Side-chain edits in a minibinder against a Myxococcota PRC-barrel protein

The target is a PRC-barrel domain-containing protein from Myxococcota, possibly a single domain of it: MKQTSESLRGRTVIGSDGRLIGDITQLVIDDITWRIEAINVKLRKDVATHIGAGWSVFHAATVEIPTSKVQSVGDAVILAMTVDDLRQVLPDVTGPEPAVPLP

The starting design is a 90-residue, four-helix minibinder: SELEEEITELEGNIALYAEKGDDEGALREASKLEKILSKHPEFAKQVEKLRRLKRALASGDEKRIKRARRIARINFANAAEEVLKRRAAQ

This is the structural model for those sequences.
């Protein structure tokens, strides 16, 4: 099924664990193949804090998620990743830090 | 509020300097932000993260520095967008 970039922008993103992750802000396009390689997702603040990406006081983090990790596109975009799996897309500069439980 | 605006400005500047690869600029802005946030116990977690970011940027290890720049961009890009909107509106 065809989607426009505008129709995907703002679309809710849900993890394979059923948790709300955030909203799509941008599509990342390979300008040689013209394939969409990734989506940029503005994380919910609680999700960002949970995975160690709550560095901003007032603004949520935005992460790049490969389209290979998208399970389905419907009213929401479902990932093949749980919230905890989102740590895989973060750089490894955080020291040992206990996970913040989700509400 | 004036505190919220100042915090957002500093966070945005960190991301903007990180995008340019200007580690000295990013360190300067991070130090200013740390000083302000340290006055507020409710921001202790952010202070701890800023200290780790500063150590990575000042490490002399290119791998750690590149990762620190990515962390700054991921976490502060939305603050940077707000800063740029404010400057465009002035």
């Amino acid at each position: 099924m065809k989607q426009t970039s505008e129709s995907l922008r703002g679309r809710t993103v849900i993890g394979s664990d059923g948790r709300l992750i955030g909203d799509i802000t941008q599509l990342v396009i390979d300008d040689i193949t013209w394939r969409i390689e990734a989506i940029n997702v503005k994380l919910r603040k609680d999700v960002a804090t949970h995975i160690g990406a709550g560095w901003s006081v007032f603004h949520a983090a935005t992460v790049e998620i490969p389209t290979s990790k998208v399970q389905s596109v419907g009213d929401a975009v479902i990932l093949a990743m749980t919230v905890d799996d989102l740590r895989q897309v973060l750089p490894d500069v955080t020291g040992p830090e206990p996970a913040v439980p989700l509400p | 509020s004036e505190l919220e605006e100042e915090i957002t400005e500093l966070e945005g500047n960190i991301a903007l300097y990180a995008e340019k690869g200007d580690d000295e600029g990013a360190l300067r802005e991070a130090s200013k932000l740390e000083k302000i946030l340290s006055k507020h116990p409710e921001f202790a977690k952010q202070v701890e993260k800023l200290r780790r970011l500063k150590r990575a940027l000042a490490s002399g290890d290119e791998k750690r520095i590149k990762r620190a720049r990515r962390i700054a961009r991921i976490n502060f890009a939305n603050a940077a967008e707000e800063v740029l909107k404010r400057r465009a509106a002035q």

The site centers on the target loop containing W55, S56, V57, F58 and H59, together with strand residue T62 and a second loop around P91. Structures and outcomes throughout reflect a computed view of the interface, not laboratory measurements. Each variant is made from, and compared with, the best design so far, called the incumbent. Residues below belong to the binder unless assigned to the target.

E11T with L53K is predicted to render the binder far less potent. In the incumbent, E11 on helix 1 hydrogen-bonds to target S56 and the backbone of target V57, while L53 on helix 3 rests against target W55. The variant cannot be placed reliably. Threonine is probably too short for those bonds, although the new lysine may also contribute.

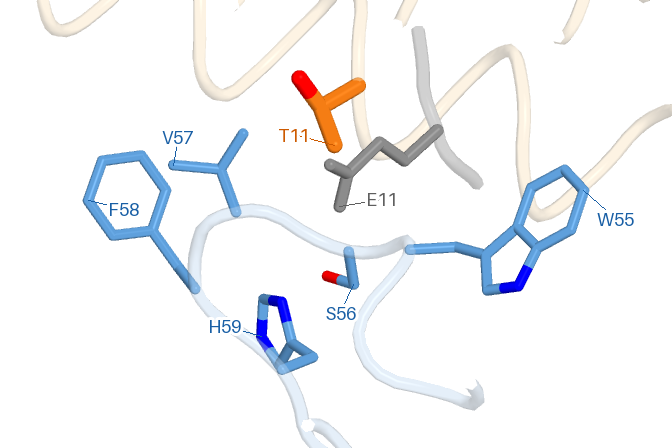
E11T overlaid on the incumbent's pose near target S56 and V57, with the old side chain gray, the new one orange and target residues blue. The close-ups each come from a single predicted structure, whose polar contacts are dashed; only those that persist from model to model count as bonds in the text.

The computed effect of E11A with A79L on binding is strongly detrimental. Alanine removes the hydrogen-bonding carboxylate at position 11, and leucine adds bulk where A79, on helix 4, meets target H59. No dependable binding mode emerges, and either edit could be responsible.

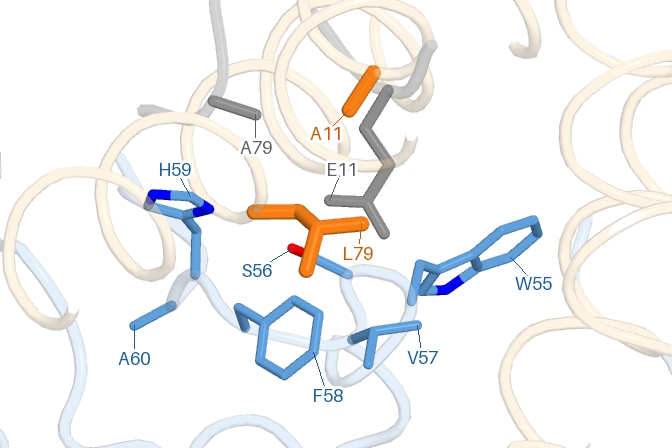
E11A and A79L overlaid on the incumbent's pose, near target S56, V57 and H59.

When E4A and I74K are introduced, the modelled complex is much weaker. E4 originally lies against target F58, while I74 contacts target P91 and shares a main-chain hydrogen bond with target T62. The variant's placement is uncertain, but lysine plausibly suits the nonpolar proline ring less well than isoleucine.

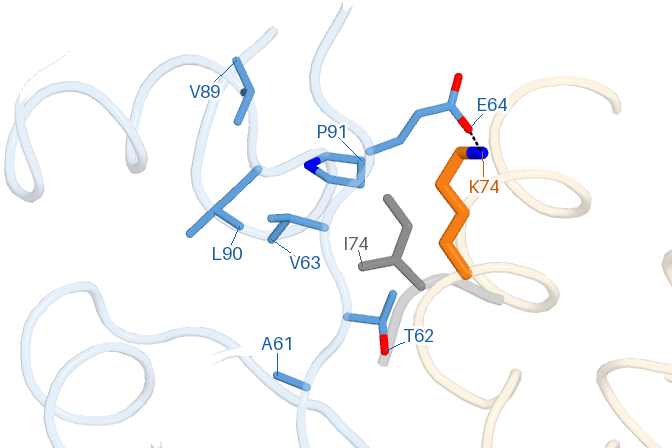
I74K beside target T62, L90 and P91.

Q46N with K49M, both on helix 3, renders the binder more potent in the prediction. Q46 only grazes the central loop, whereas the shorter N46 hydrogen-bonds to the backbone of target W55 and contacts target V57. M49 keeps lysine's contact with target W55 without the charge. Either change may help, and this variant becomes the incumbent.

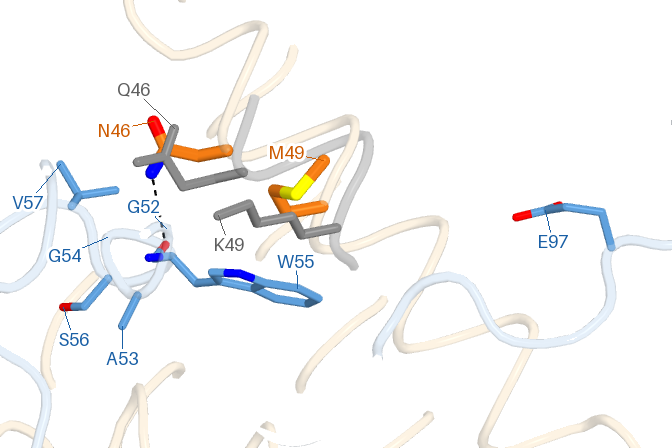
Q46N and K49M beside target G54, W55 and V57.

The predicted effect of R70I with I74H on binding is severely detrimental. I70 still touches target P91 but cannot reproduce arginine's hydrogen bond to the backbone of target V89. H74 gives up the main-chain bond to target T62 and the packing against target L90 and P91. N75 also loses contacts, suggesting that helix 4 loosens, despite a new bond from N46 to the backbone of target G54.

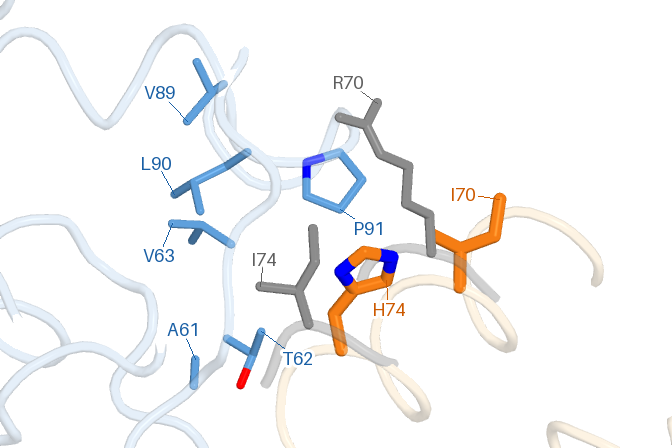
I74H and R70I beside target T62, V89, L90 and P91.

When E11W and R52Q are introduced, the complex is expected to be far weaker. R52 only brushes the target in the incumbent, so the likelier cause is a bulky indole replacing the glutamate bonded to target S56 and V57. Without a credible pose for the variant, this remains an inference.

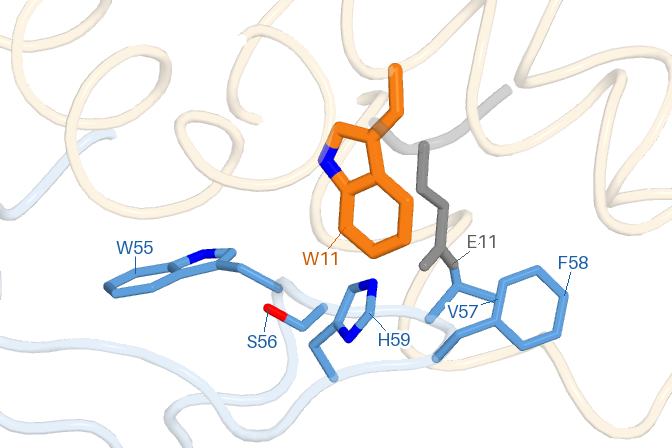
E11W beside target S56, V57 and F58.

F76L with A79T is computed to render the binder much less potent. F76 contacts target W55 and S56, but leucine reaches only the serine. T79 stays against target H59 and adds a hydrogen bond to target S56, while R70 and N75 lose bonds to the target backbone. The added polar contact apparently cannot offset these losses.

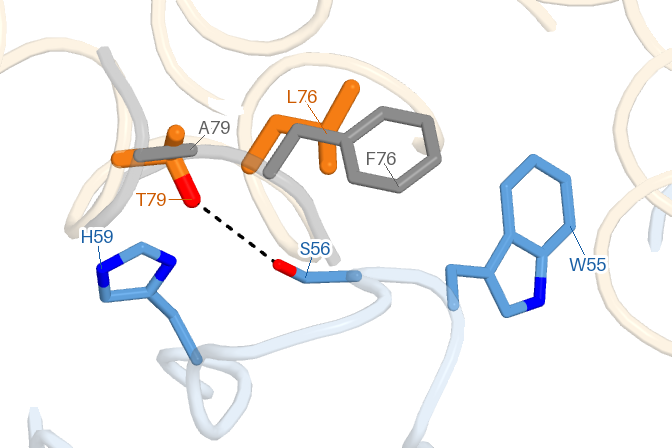
F76L and A79T beside target W55, S56 and H59.

The modelled effect of L37M on binding is essentially neutral. L37, on helix 2, sits against target V57, which methionine merely skims. Close packing here seems dispensable, and the incumbent keeps its leucine.

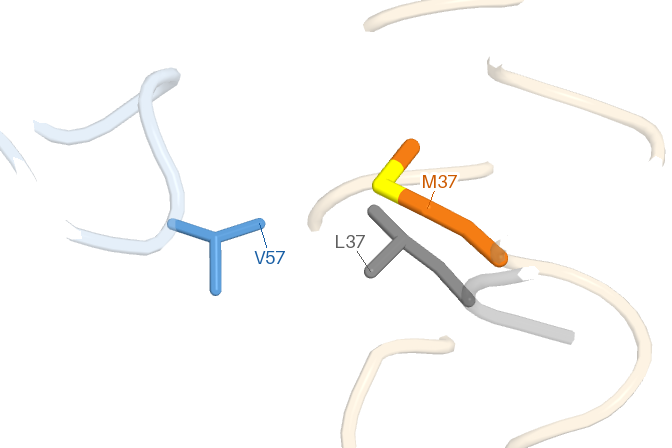
L37M beside target V57.

When L37Y and N78H are introduced, the predicted complex is weaker. Y37 preserves the contact with target V57. H78 remains against target H59 but loses asparagine's contact with target K42 and its hydrogen bonds to target T62 and the backbone of target A60. This points to position 78, although N46, R70 and I74 also lose contacts.

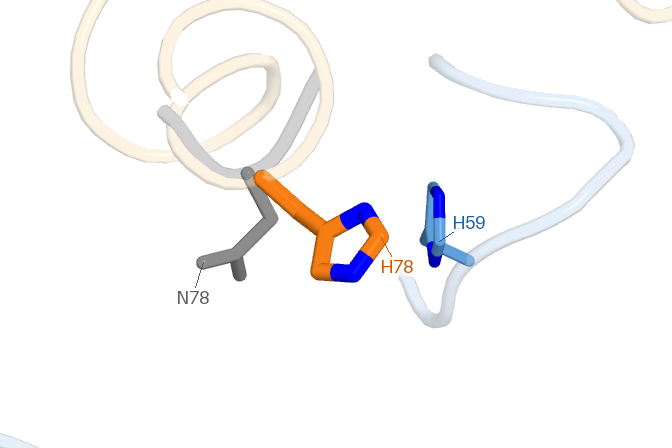
N78H beside target H59, with the earlier binder overlaid on the new pose.

L53M with N78I is expected to render the binder less potent. M53 touches target W55 as leucine does. I78 fits against target K42, H59, A60 and T62, but its side chain cannot hydrogen-bond. I74 parts from target P91, while R52 and N75 gain contacts. Nonpolar packing appears a poor substitute for the amide at position 78.

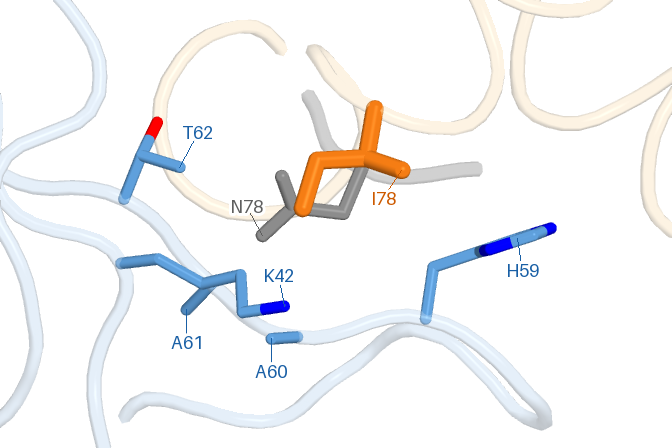
N78I beside target K42, H59, A60 and T62.

The computed effect of F76P on binding is strongly detrimental. The ring that lies against target W55 and S56 is removed, and no reliable pose remains. Proline also lacks a backbone amide hydrogen and probably distorts helix 4.

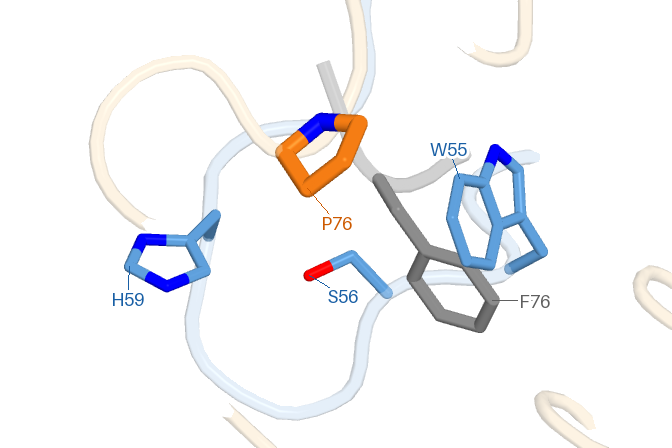
F76P beside target W55, S56 and H59.

When T8S and M49F are introduced, the modelled complex is much weaker. Lacking threonine's methyl group, S8 retains little of the contact with target H59. F49 still meets target W55, but L53 and I71 lose that tryptophan and I74 loses target P91. The rigid phenyl ring may disturb its neighbors' packing, though the edits are not tested separately.

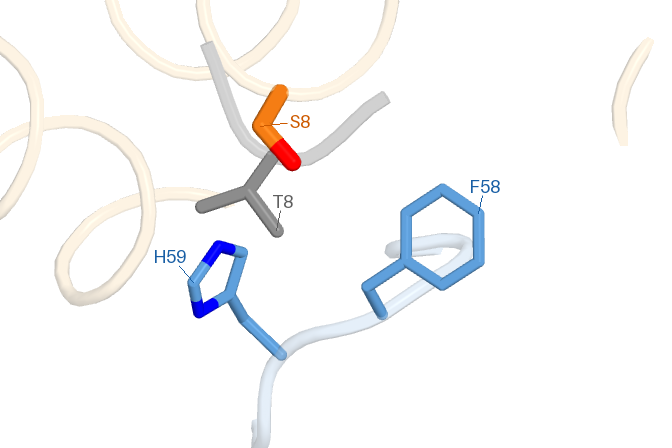
T8S beside target F58 and H59.

M49Q with A68Y is predicted to render the binder more potent. Q49 maintains the contact with target W55, and Y68 reaches that residue from helix 4, where alanine has no steady contact. The added aromatic surface may outweigh the loss of L53 packing against the same tryptophan. Both edits pass into the new incumbent.

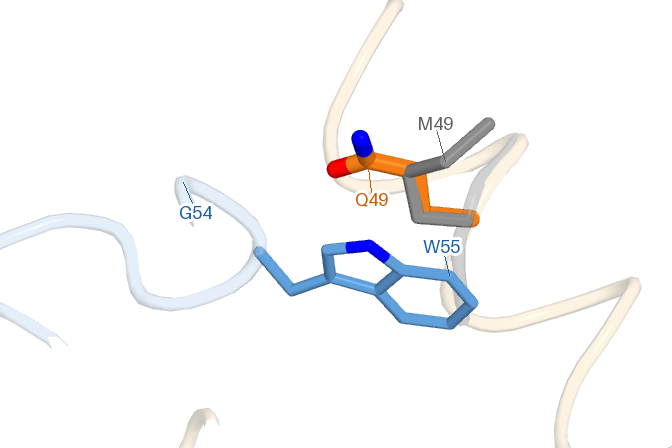
M49Q beside target G54 and W55.

The expected effect of E11D with S59L on binding is severely detrimental. Binder S59 has no persistent contact to lose, and the variant has no trustworthy placement. Aspartate keeps the charge of E11 but is a methylene shorter, suggesting that reach toward target S56 and V57 matters, although the leucine cannot be excluded as a cause.

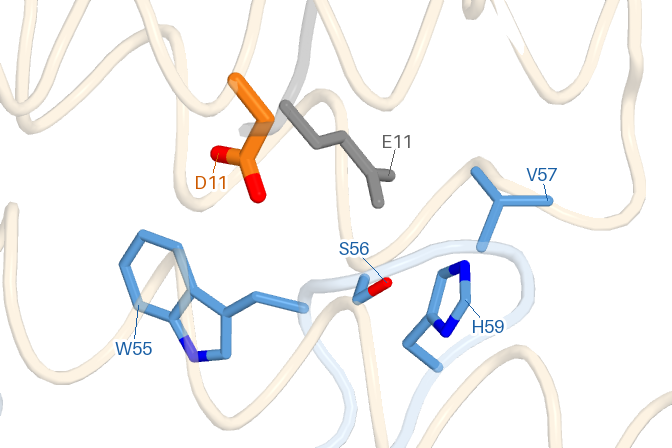
E11D overlaid on the incumbent's pose, near target S56 and V57.

When N46L and S59W are introduced, the computed complex is far weaker. Leucine resembles asparagine in size, but its side chain cannot bond to the backbone of target W55. The variant's pose is unresolved, so harm from the large tryptophan on helix 3 is also possible.

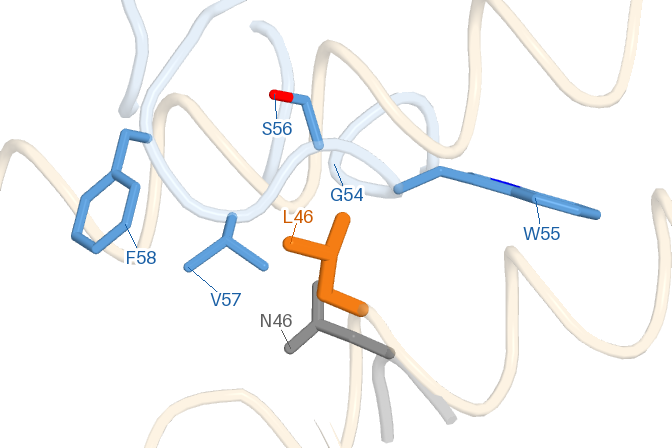
N46L overlaid on the incumbent's pose, near target W55 and V57.

N78P renders the binder far less potent in the prediction. Of asparagine's partners, proline retains only target H59. L53 regains target W55, but I74 loses its main-chain bond to target T62 and A79 leaves target H59, consistent with a deformed helix 4.

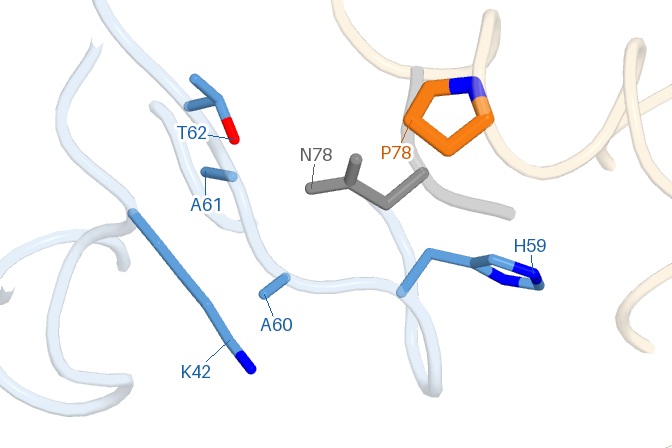
N78P beside target K42, H59, A60 and T62.

The predicted effect of A77I on binding is favorable. Both alanine and isoleucine make only marginal contact with target T62, so local contacts do not explain the gain. Elsewhere, R52 acquires a hydrogen bond to the backbone of target V93, perhaps through a small rearrangement. The edit is kept.

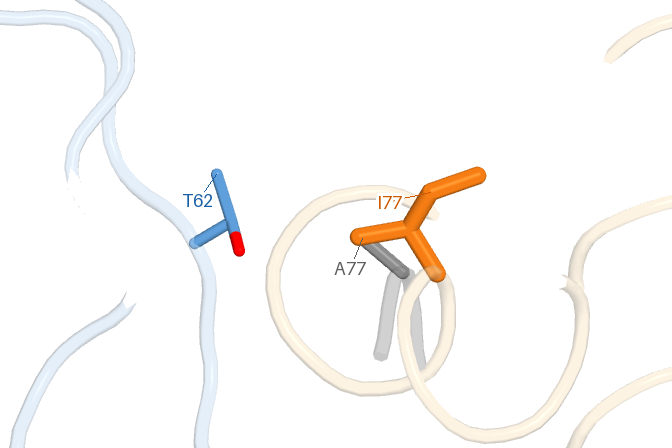
A77I beside target T62.

The best design overall carries Q46N, K49Q (by way of methionine), A68Y and A77I, and is predicted to bind far better than the start: SELEEEITELEGNIALYAEKGDDEGALREASKLEKILSKHPEFAKNVEQLRRLKRALASGDEKRIKRYRRIARINFINAAEEVLKRRAAQ

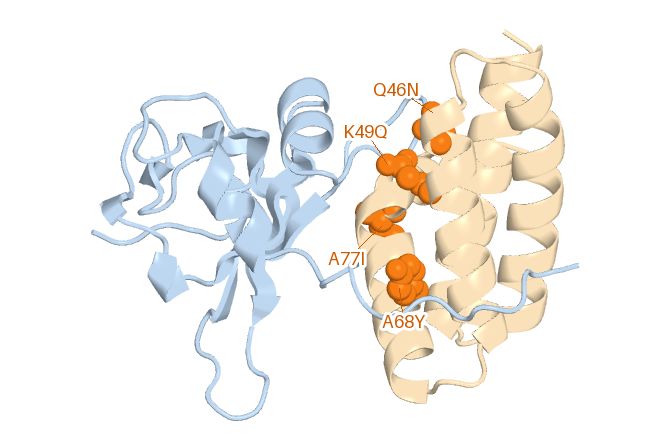
The final complex, with the target pale blue, the binder pale orange and side chains that differ from the start as orange spheres.

The predictions favor a binder that holds the central target loop with well-placed polar groups. These are glutamate at 11 for target S56 and the V57 backbone, asparagine at 46 for the target W55 backbone, and asparagine at 78 for target T62 and the A60 backbone. Around them, the favored design surrounds target W55 with aromatic F76, aliphatic I71, N75 and a flexible side chain at 49, and covers target V57 with nonpolar I7, L37 and F43. I74 links target T62 and P91, and isoleucine is preferred to alanine at 77. In the final model, Y68 lies against target V93 rather than W55, and R52, R55 and R64 form salt bridges with target E97, although no variant isolates these contacts.

The predictions disfavor proline at 76 or 78. On the less direct evidence of paired edits, they also disfavor shorter or bulkier residues at 11, loss of the amide at 46 or 78, lysine or histidine at 74, phenylalanine at 49 and removal of the aromatic ring at 76.